Side-chain substitutions in a minibinder against YafP

The target was the bacterial N-acetyltransferase YafP.

Target sequence: MKITILPYTDACATEITDLHHACVHAIDPHIYSREQQEAWAHTPPNYPYWVKRLALKKPFMAMVEATIVGFIELEDNGHIDCAYTHPAYQKRGVMSELFAYTQNLAEQKGIKRLYLEASIVAKPFFEKRGFKTLHRNEIKRNGQMIVNFSMEKMLS

Starting binder sequence: QTEEEEEEALEEAMAALFELGRAIRRRMREAYRRGDEEGYERAEAYKELWQKAAQRYQRLAQRRR

Predicted starting complex, target first:
């Protein structure tokens, strides 16, 4: 399986939005309930919101055989906002390659600290890559409480 | 100015690469639905070419920046 890391283009916006929605709704409902998943990723997705958001965030994408299989967002201050892998491609090295690319880019830019808010399902991935948990968060969104974890990794 | 023209060309190339990928995937689905074996094999060959083009694009974009 050959993974290619490519920059964002506006033509990708709908497919990335659908990938995000699919990722959230594929989570085991014993971890995040169907009501929590819906509060996190509305059905149907808010495409106008995502189009504007993605034009600013400009994620890096992982593509396999012309399909977007993952994306990651790195902000200039070291914040990683979205990090998602298509449900059919999980545990096949996609996020490992996206994150390796992202950390290398951050180092080239002189960024000294990466930080993020990991879901319950994403937390172990980032722990294995040297992130430490700072605290557990409970975020109220659309009438649902959603748990995530503030995490950081020092670079250098 | 030449660097700005090169960046615009890379952005245009990425958009074109993505749209080509979408077209290939659509034709594969249509060929599969119809049992069009020849159309499916053509689309698979285009996917392989797409992958090579994407890898070349990645190298070019990383070298520039």
């Amino acid at each position: 399986m050959k993974i290619t890391i490519l920059p964002y283009t506006d033509a990708c916006a709908t497919e990335i939005t659908d990938l995000h929605h699919a990722c959230v709704h594929a989570i085991d409902p014993h971890i995040y309930s169907r009501e929590q998943q819906e509060a996190w990723a509305h059905t149907p997705p808010n495409y106008p919101y995502w189009v504007k958001r993605l034009a600013l965030k400009k994620p890096f994408m992982a593509m396999v055989e012309a399909t977007i299989v993952g994306f990651i967002e790195l902000e200039d201050n070291g914040h990683i906002d979205c990090a998602y892998t298509h449900p059919a491609y999980q545990k096949r090295g996609v996020m490992s390659e996206l994150f390796a690319y992202t950390q290398n880019l951050a180092e080239q830019k002189g960024i000294k600290r990466l930080y993020l808010e990991a879901s319950i399902v994403a937390k172990p991935f980032f722990e294995k890559r040297g992130f430490k948990t700072l605290h557990r968060n409970e975020i109220k969104r659309n009438g649902q409480m959603i748990v995530n974890f503030s995490m950081e990794k020092m670079l250098s | 100015q030449t660097e700005e023209e090169e960046e615009e060309a890379l952005e245009e190339a990425m958009a074109a690469l993505f749209e080509l990928g979408r077209a290939i995937r659509r034709r594969m689905r249509e060929a599969y639905r119809r049992g069009d074996e020849e159309g499916y094999e053509r689309a698979e060959a285009y996917k392989e070419l797409w992958q090579k083009a994407a890898q070349r694009y990645q190298r070019l974009a990383q070298r520039r920046r």

Every structure here is a model, and every gain, loss or tie is a computational estimate rather than a measurement.

Predicted affinity for the K47M variant rose above that of the starting design. Lys47, in the binder's second helix, had formed a salt bridge with target Glu65. Methionine gave up the charge but still lay against Glu65 and also reached Ala66, suggesting that nonpolar coverage of this loop and strand was worth more than the ion pair. K47M became the current lead.

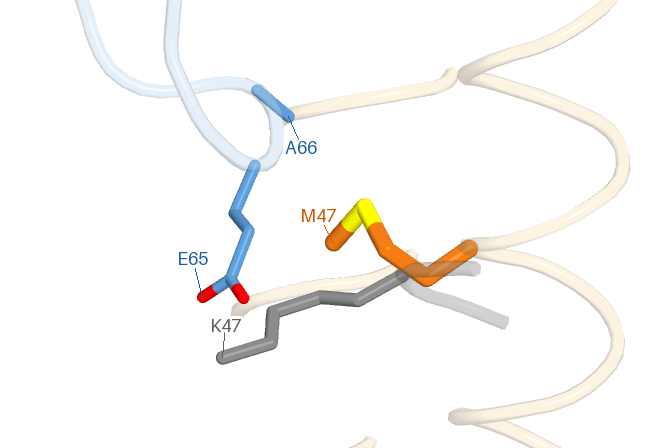
K47M beside target Glu65 and Ala66, with the old side chain in gray, the new one in orange and target residues in blue. Only one of the repeated predictions is pictured each time, with dashes for its possible hydrogen bonds; only those that persist from model to model count as bonds in the text.

The L17F+E19Q design was probably a looser binder than the current lead, by prediction. Both positions, in the first helix, only grazed the target before and after, at Leu6 and Ala11 respectively. Some contacts appeared along the second helix, but binder Met14 and Phe18 lost target Thr9, and binder Trp50 lost Met63. That shift may explain the decline, and neither substitution was kept.

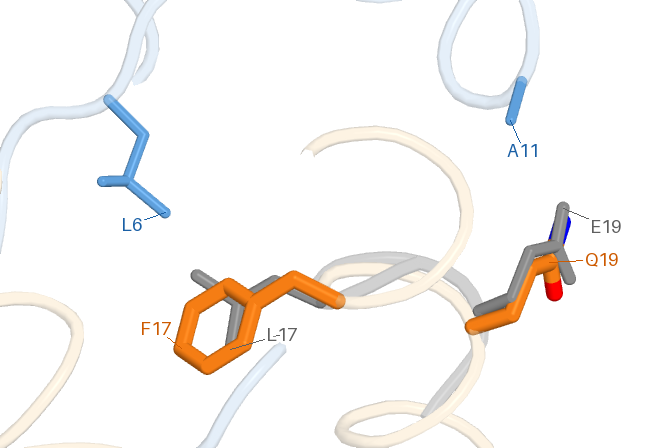
L17F+E19Q near target Leu6 and Ala11.

When A54V was put into the binder, predicted affinity fell sharply. Ala54, in the second helix, had rested against the target strand at Thr4, whereas the valine design could not be placed reliably on the target. A branched side chain may have been too bulky for so close an approach.

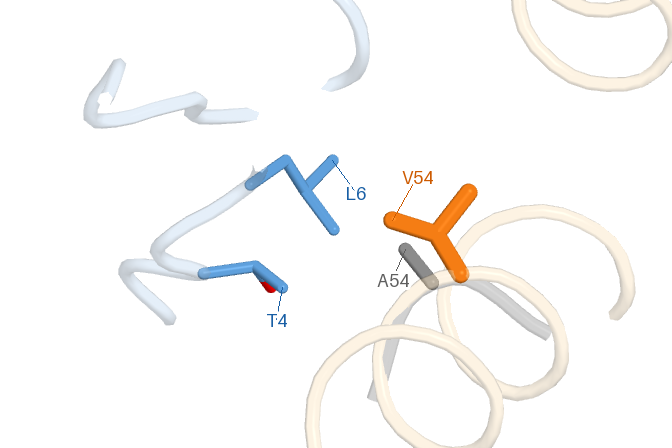
A54V laid onto the earlier design's pose, with target Thr4 and Leu6.

Incorporating G21T greatly reduced computed affinity. Gly21, in the first helix, had just brushed target Ala66, and threonine left the binding mode uncertain. Because glycine has no side chain, its value may have lain in the room it left for the target.

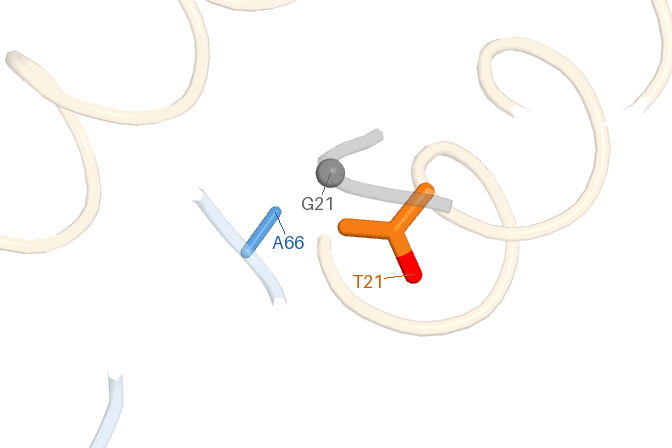
G21T near target Ala66.

For G21E, modelled binding went down steeply. Again no dependable arrangement of the complex emerged. Glutamate might have been repelled by target Glu65, but neutral threonine had also fared badly, so crowding near Ala66 was the simpler inference. Gly21 stayed.

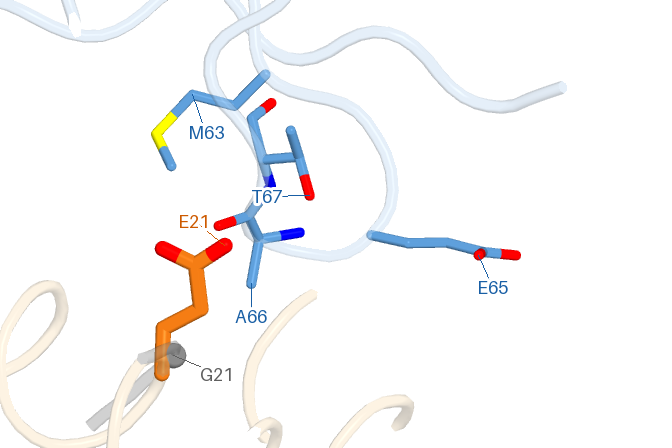
G21E laid onto the earlier design's pose, with target Met63, Glu65, Ala66 and Thr67.

With M14Q+Q55T, the binder's predicted hold on the target loosened. Met14, in the first helix, had spanned target Leu6, Pro7 and Thr9. The more polar glutamine retained only Pro7, and binder Phe18 also lost Thr9. Position 55, in the second helix, remained marginal to target Lys2 and Thr4. Lost nonpolar contact at position 14 was the likelier cause, though the pairing prevented a firm assignment. The design was set aside.

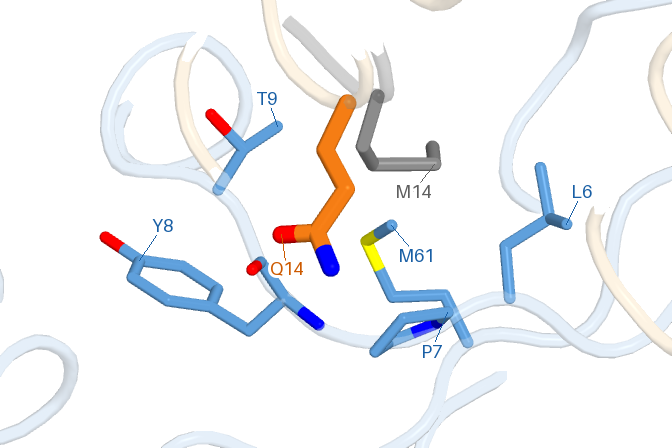
M14Q with target Leu6, Pro7, Tyr8, Thr9 and Met61.

Predicted affinity for the F18V+Q58M variant dropped far below the current lead's. Binder Phe18 had covered target Thr9, Ala11, Cys12, Met63 and Ile68, of which the small valine reached only Cys12. In the second helix, Gln58 had touched target Thr4 and hydrogen-bonded to the backbone of Ile5. Methionine lay against Ile5 and Tyr101 but could not supply that bond. A new salt bridge from binder Arg22 to target Glu15 evidently did not compensate, and the pair was dropped.

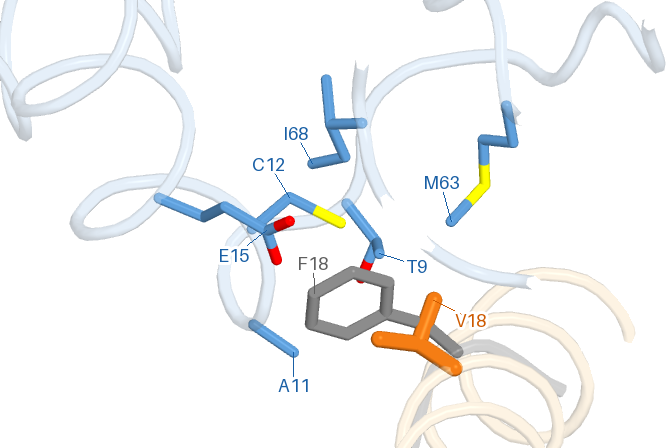
F18V with target Thr9, Ala11, Cys12, Glu15, Met63 and Ile68.

The E19L+Y57I design was predicted to bind probably more tightly than the current lead. Leu19 made no steady target contact, where glutamate had skimmed Ala11. In the second helix, Ile57 kept the tyrosine's contact with target Leu6 but not with Pro7, which binder Leu10 and Ala61 now met instead. Binder Phe18 exchanged target Thr9 for Glu15. Removing the bulky ring may have let the helices settle around Pro7, although neither substitution was tested alone. Both were carried forward in the current lead.

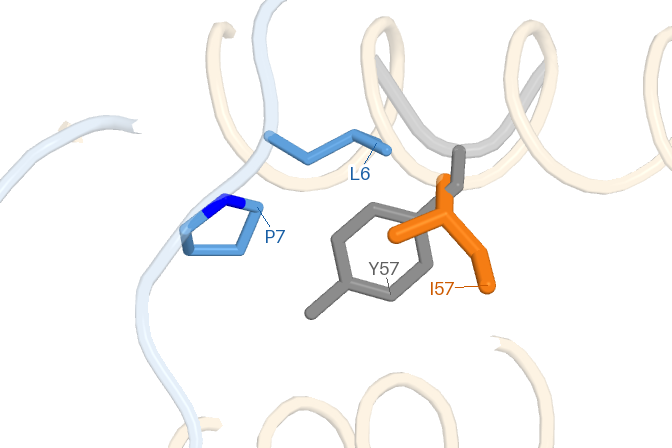
Y57I with target Leu6 and Pro7.

When E11D+Q55Y was introduced, computed affinity held about level. Shortening Glu11, in the first helix, traded a salt bridge with target Lys58 for a hydrogen bond with Thr9. Tyr55 engaged target Lys2 and Thr4 as faintly as glutamine had. One polar contact seemed to have stood in for another, and the current lead was retained.

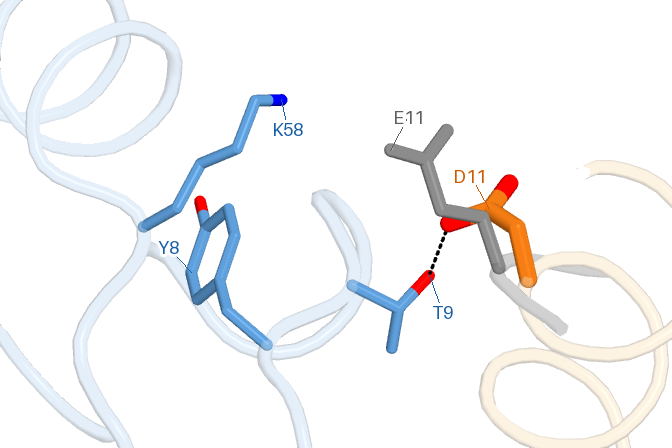
E11D with target Tyr8, Thr9 and Lys58.

Incorporating A54Y cut predicted affinity severely. As with valine, no trustworthy complex was obtained. Two differently shaped replacements, both larger than alanine, now pointed to a shortage of space opposite target Thr4.

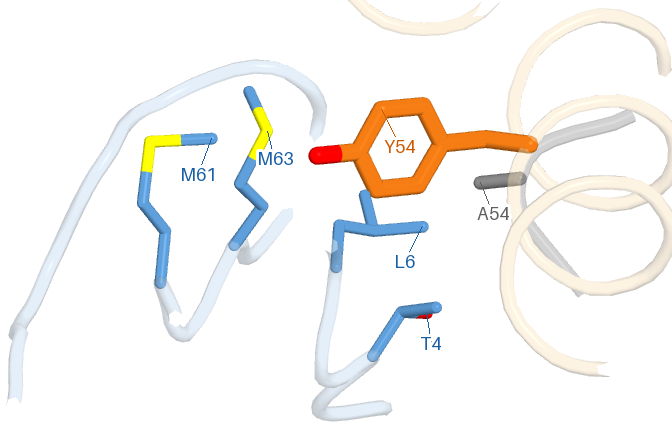
A54Y laid onto the earlier design's pose, with target Thr4, Leu6, Met61 and Met63.

For Q51N+Q58K, expected binding went down. Gln51, in the second helix, had leaned on target Lys2 and hydrogen-bonded to Thr4, while the shorter asparagine merely skimmed Glu65. Lys58 lost the glutamine's bond to the target Ile5 backbone and hardly met the strand. Binder Gln55 picked up a hydrogen bond to Thr4, but binder Leu10, Ala54 and Ile57 lost their contacts along this stretch. The glutamines appeared to have the reach and amide chemistry to fasten the helix to the strand, and both were kept.

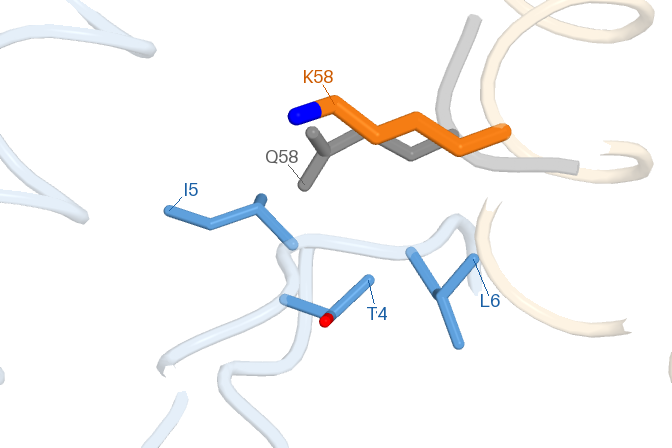
Q58K with target Thr4, Ile5 and Leu6.

With F18L, the modelled hold on the target weakened. Binder Phe18 had touched target Ala11, Cys12, Glu15 and Ile68, whereas leucine reached only Cys12 and Met63. Binder Arg22 gained a hydrogen bond to the target Ala11 backbone, yet the design still trailed. This single substitution suggested that the site needed the breadth of an aromatic ring as well as hydrophobicity.

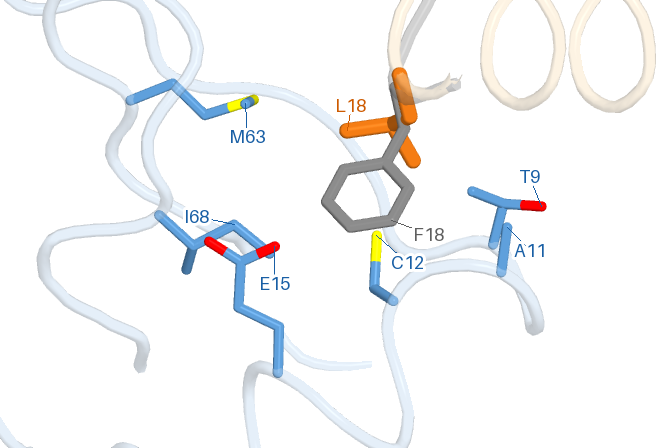
F18L with target Thr9, Ala11, Cys12, Glu15, Met63 and Ile68.

Predicted affinity for the F18Y+Q55D variant went up. Binder Tyr18 preserved the phenylalanine's contacts, added target Met63 and hydrogen-bonded to Glu15. Asp55 turned a marginal position into a salt bridge with target Lys2, while binder Ala54 lost touch with Thr4. Each new side chain had found a complementary polar partner, so either or both could have produced the gain. This design became the current lead.

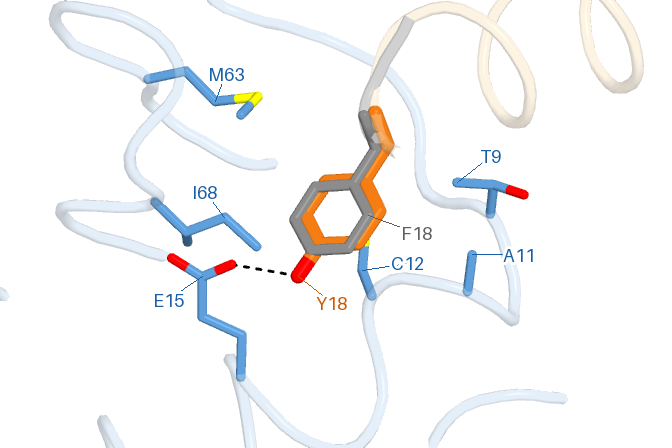
F18Y with target Thr9, Ala11, Cys12, Glu15, Met63 and Ile68.

The M14A+Q51E design was computed to be probably weaker than the current lead. Binder Ala14 reached only target Pro7, surrendering Leu6 and Thr9. Glu51 lost the glutamine's contacts with target Lys2 and Thr4 and brought a negative charge close to Glu65. Lost packing and charge repulsion were both plausible causes, and the substitutions were discarded.

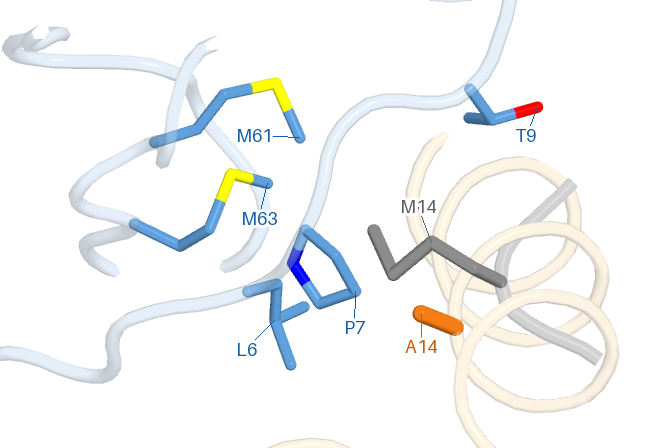
M14A with target Leu6, Pro7, Thr9, Met61 and Met63.

When R25Q was put into the binder, predicted affinity was essentially unchanged. Arg25, in the first helix, had formed a salt bridge with target Glu15 and a hydrogen bond to the Ala66 backbone. Glutamine lost the bridge but kept the hold on Ala66, adding hydrogen bonds to the Glu65 backbone and to Thr67. These apparently offset the loss, and the current lead kept its arginine.

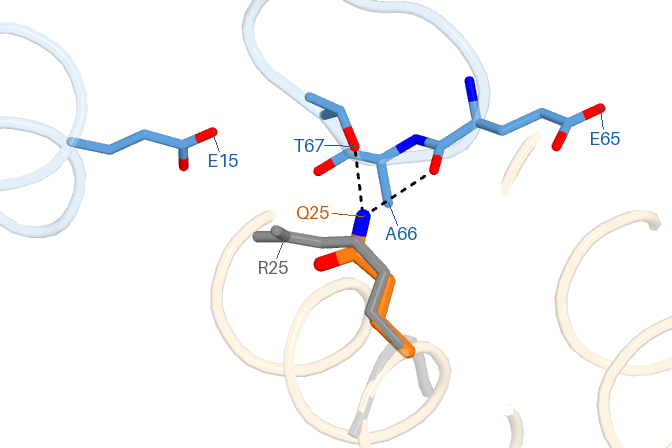
R25Q with target Glu15, Glu65, Ala66 and Thr67.

Incorporating A15R+A54V lowered predicted affinity by a wide margin. Arg15, in the first helix, lay along target Thr9 and Ala11 and paired with Asp10, where alanine had scarcely reached Thr9. Val54 this time sat against target Thr4 and Leu6. However, binder Arg25 lost its salt bridge with target Glu15, and binder Ile57 lost Leu6. Given the earlier result for A54V alone, valine was the likelier cause, perhaps by wedging the surfaces apart. Neither substitution was adopted.

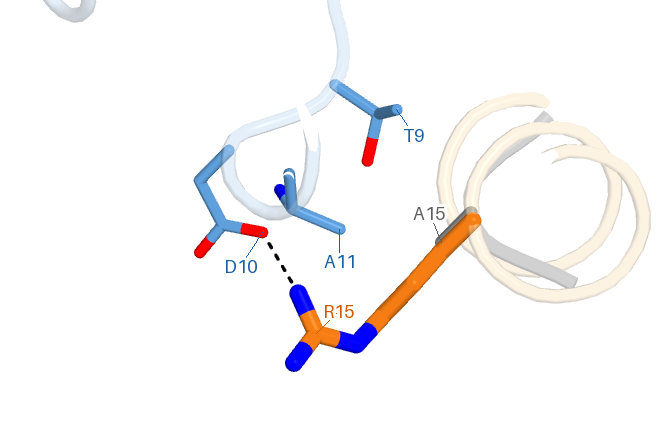
A15R with target Thr9, Asp10 and Ala11.

The best design overall thus carried F18Y+E19L+K47M+Q55D+Y57I. It was predicted to bind far better than the starting design, and its interface was modelled with confidence.

Final binder sequence: QTEEEEEEALEEAMAALYLLGRAIRRRMREAYRRGDEEGYERAEAYMELWQKAADRIQRLAQRRR

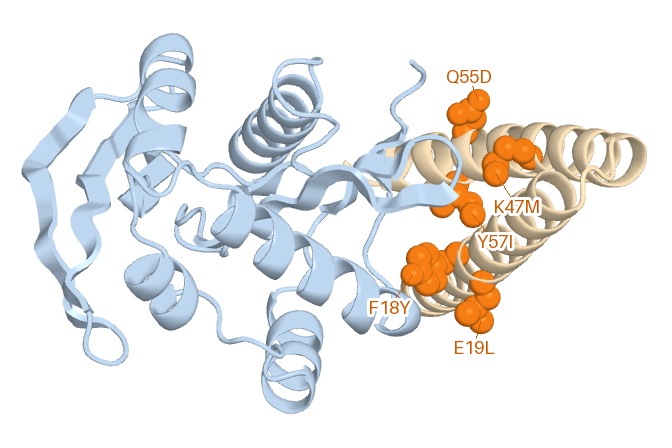
The whole final complex, with the target in pale blue, the binder in pale orange and side chains that differ from the start as orange spheres.

Against YafP, the predictions favored an aromatic ring at binder position 18, over target Ala11, Cys12, Met63 and Ile68, with tyrosine also bonding to Glu15. They favored a long nonpolar residue at position 14 across target Leu6, Pro7 and Thr9, and methionine at 47 beside target Glu65 and Ala66. Along the target's first strand, the preferred set was binder Gln51 and Gln58 for hydrogen bonds, Asp55 opposite target Lys2, and Ile57 against target Leu6, although these were judged only in paired substitutions. Binder position 25 accepted either arginine or glutamine as a hydrogen-bond donor to the target Ala66 backbone. The predictions disfavored smaller side chains at binder positions 14 and 18, an acid at 51 near target Glu65 and, most strongly, added bulk at binder Gly21 or Ala54.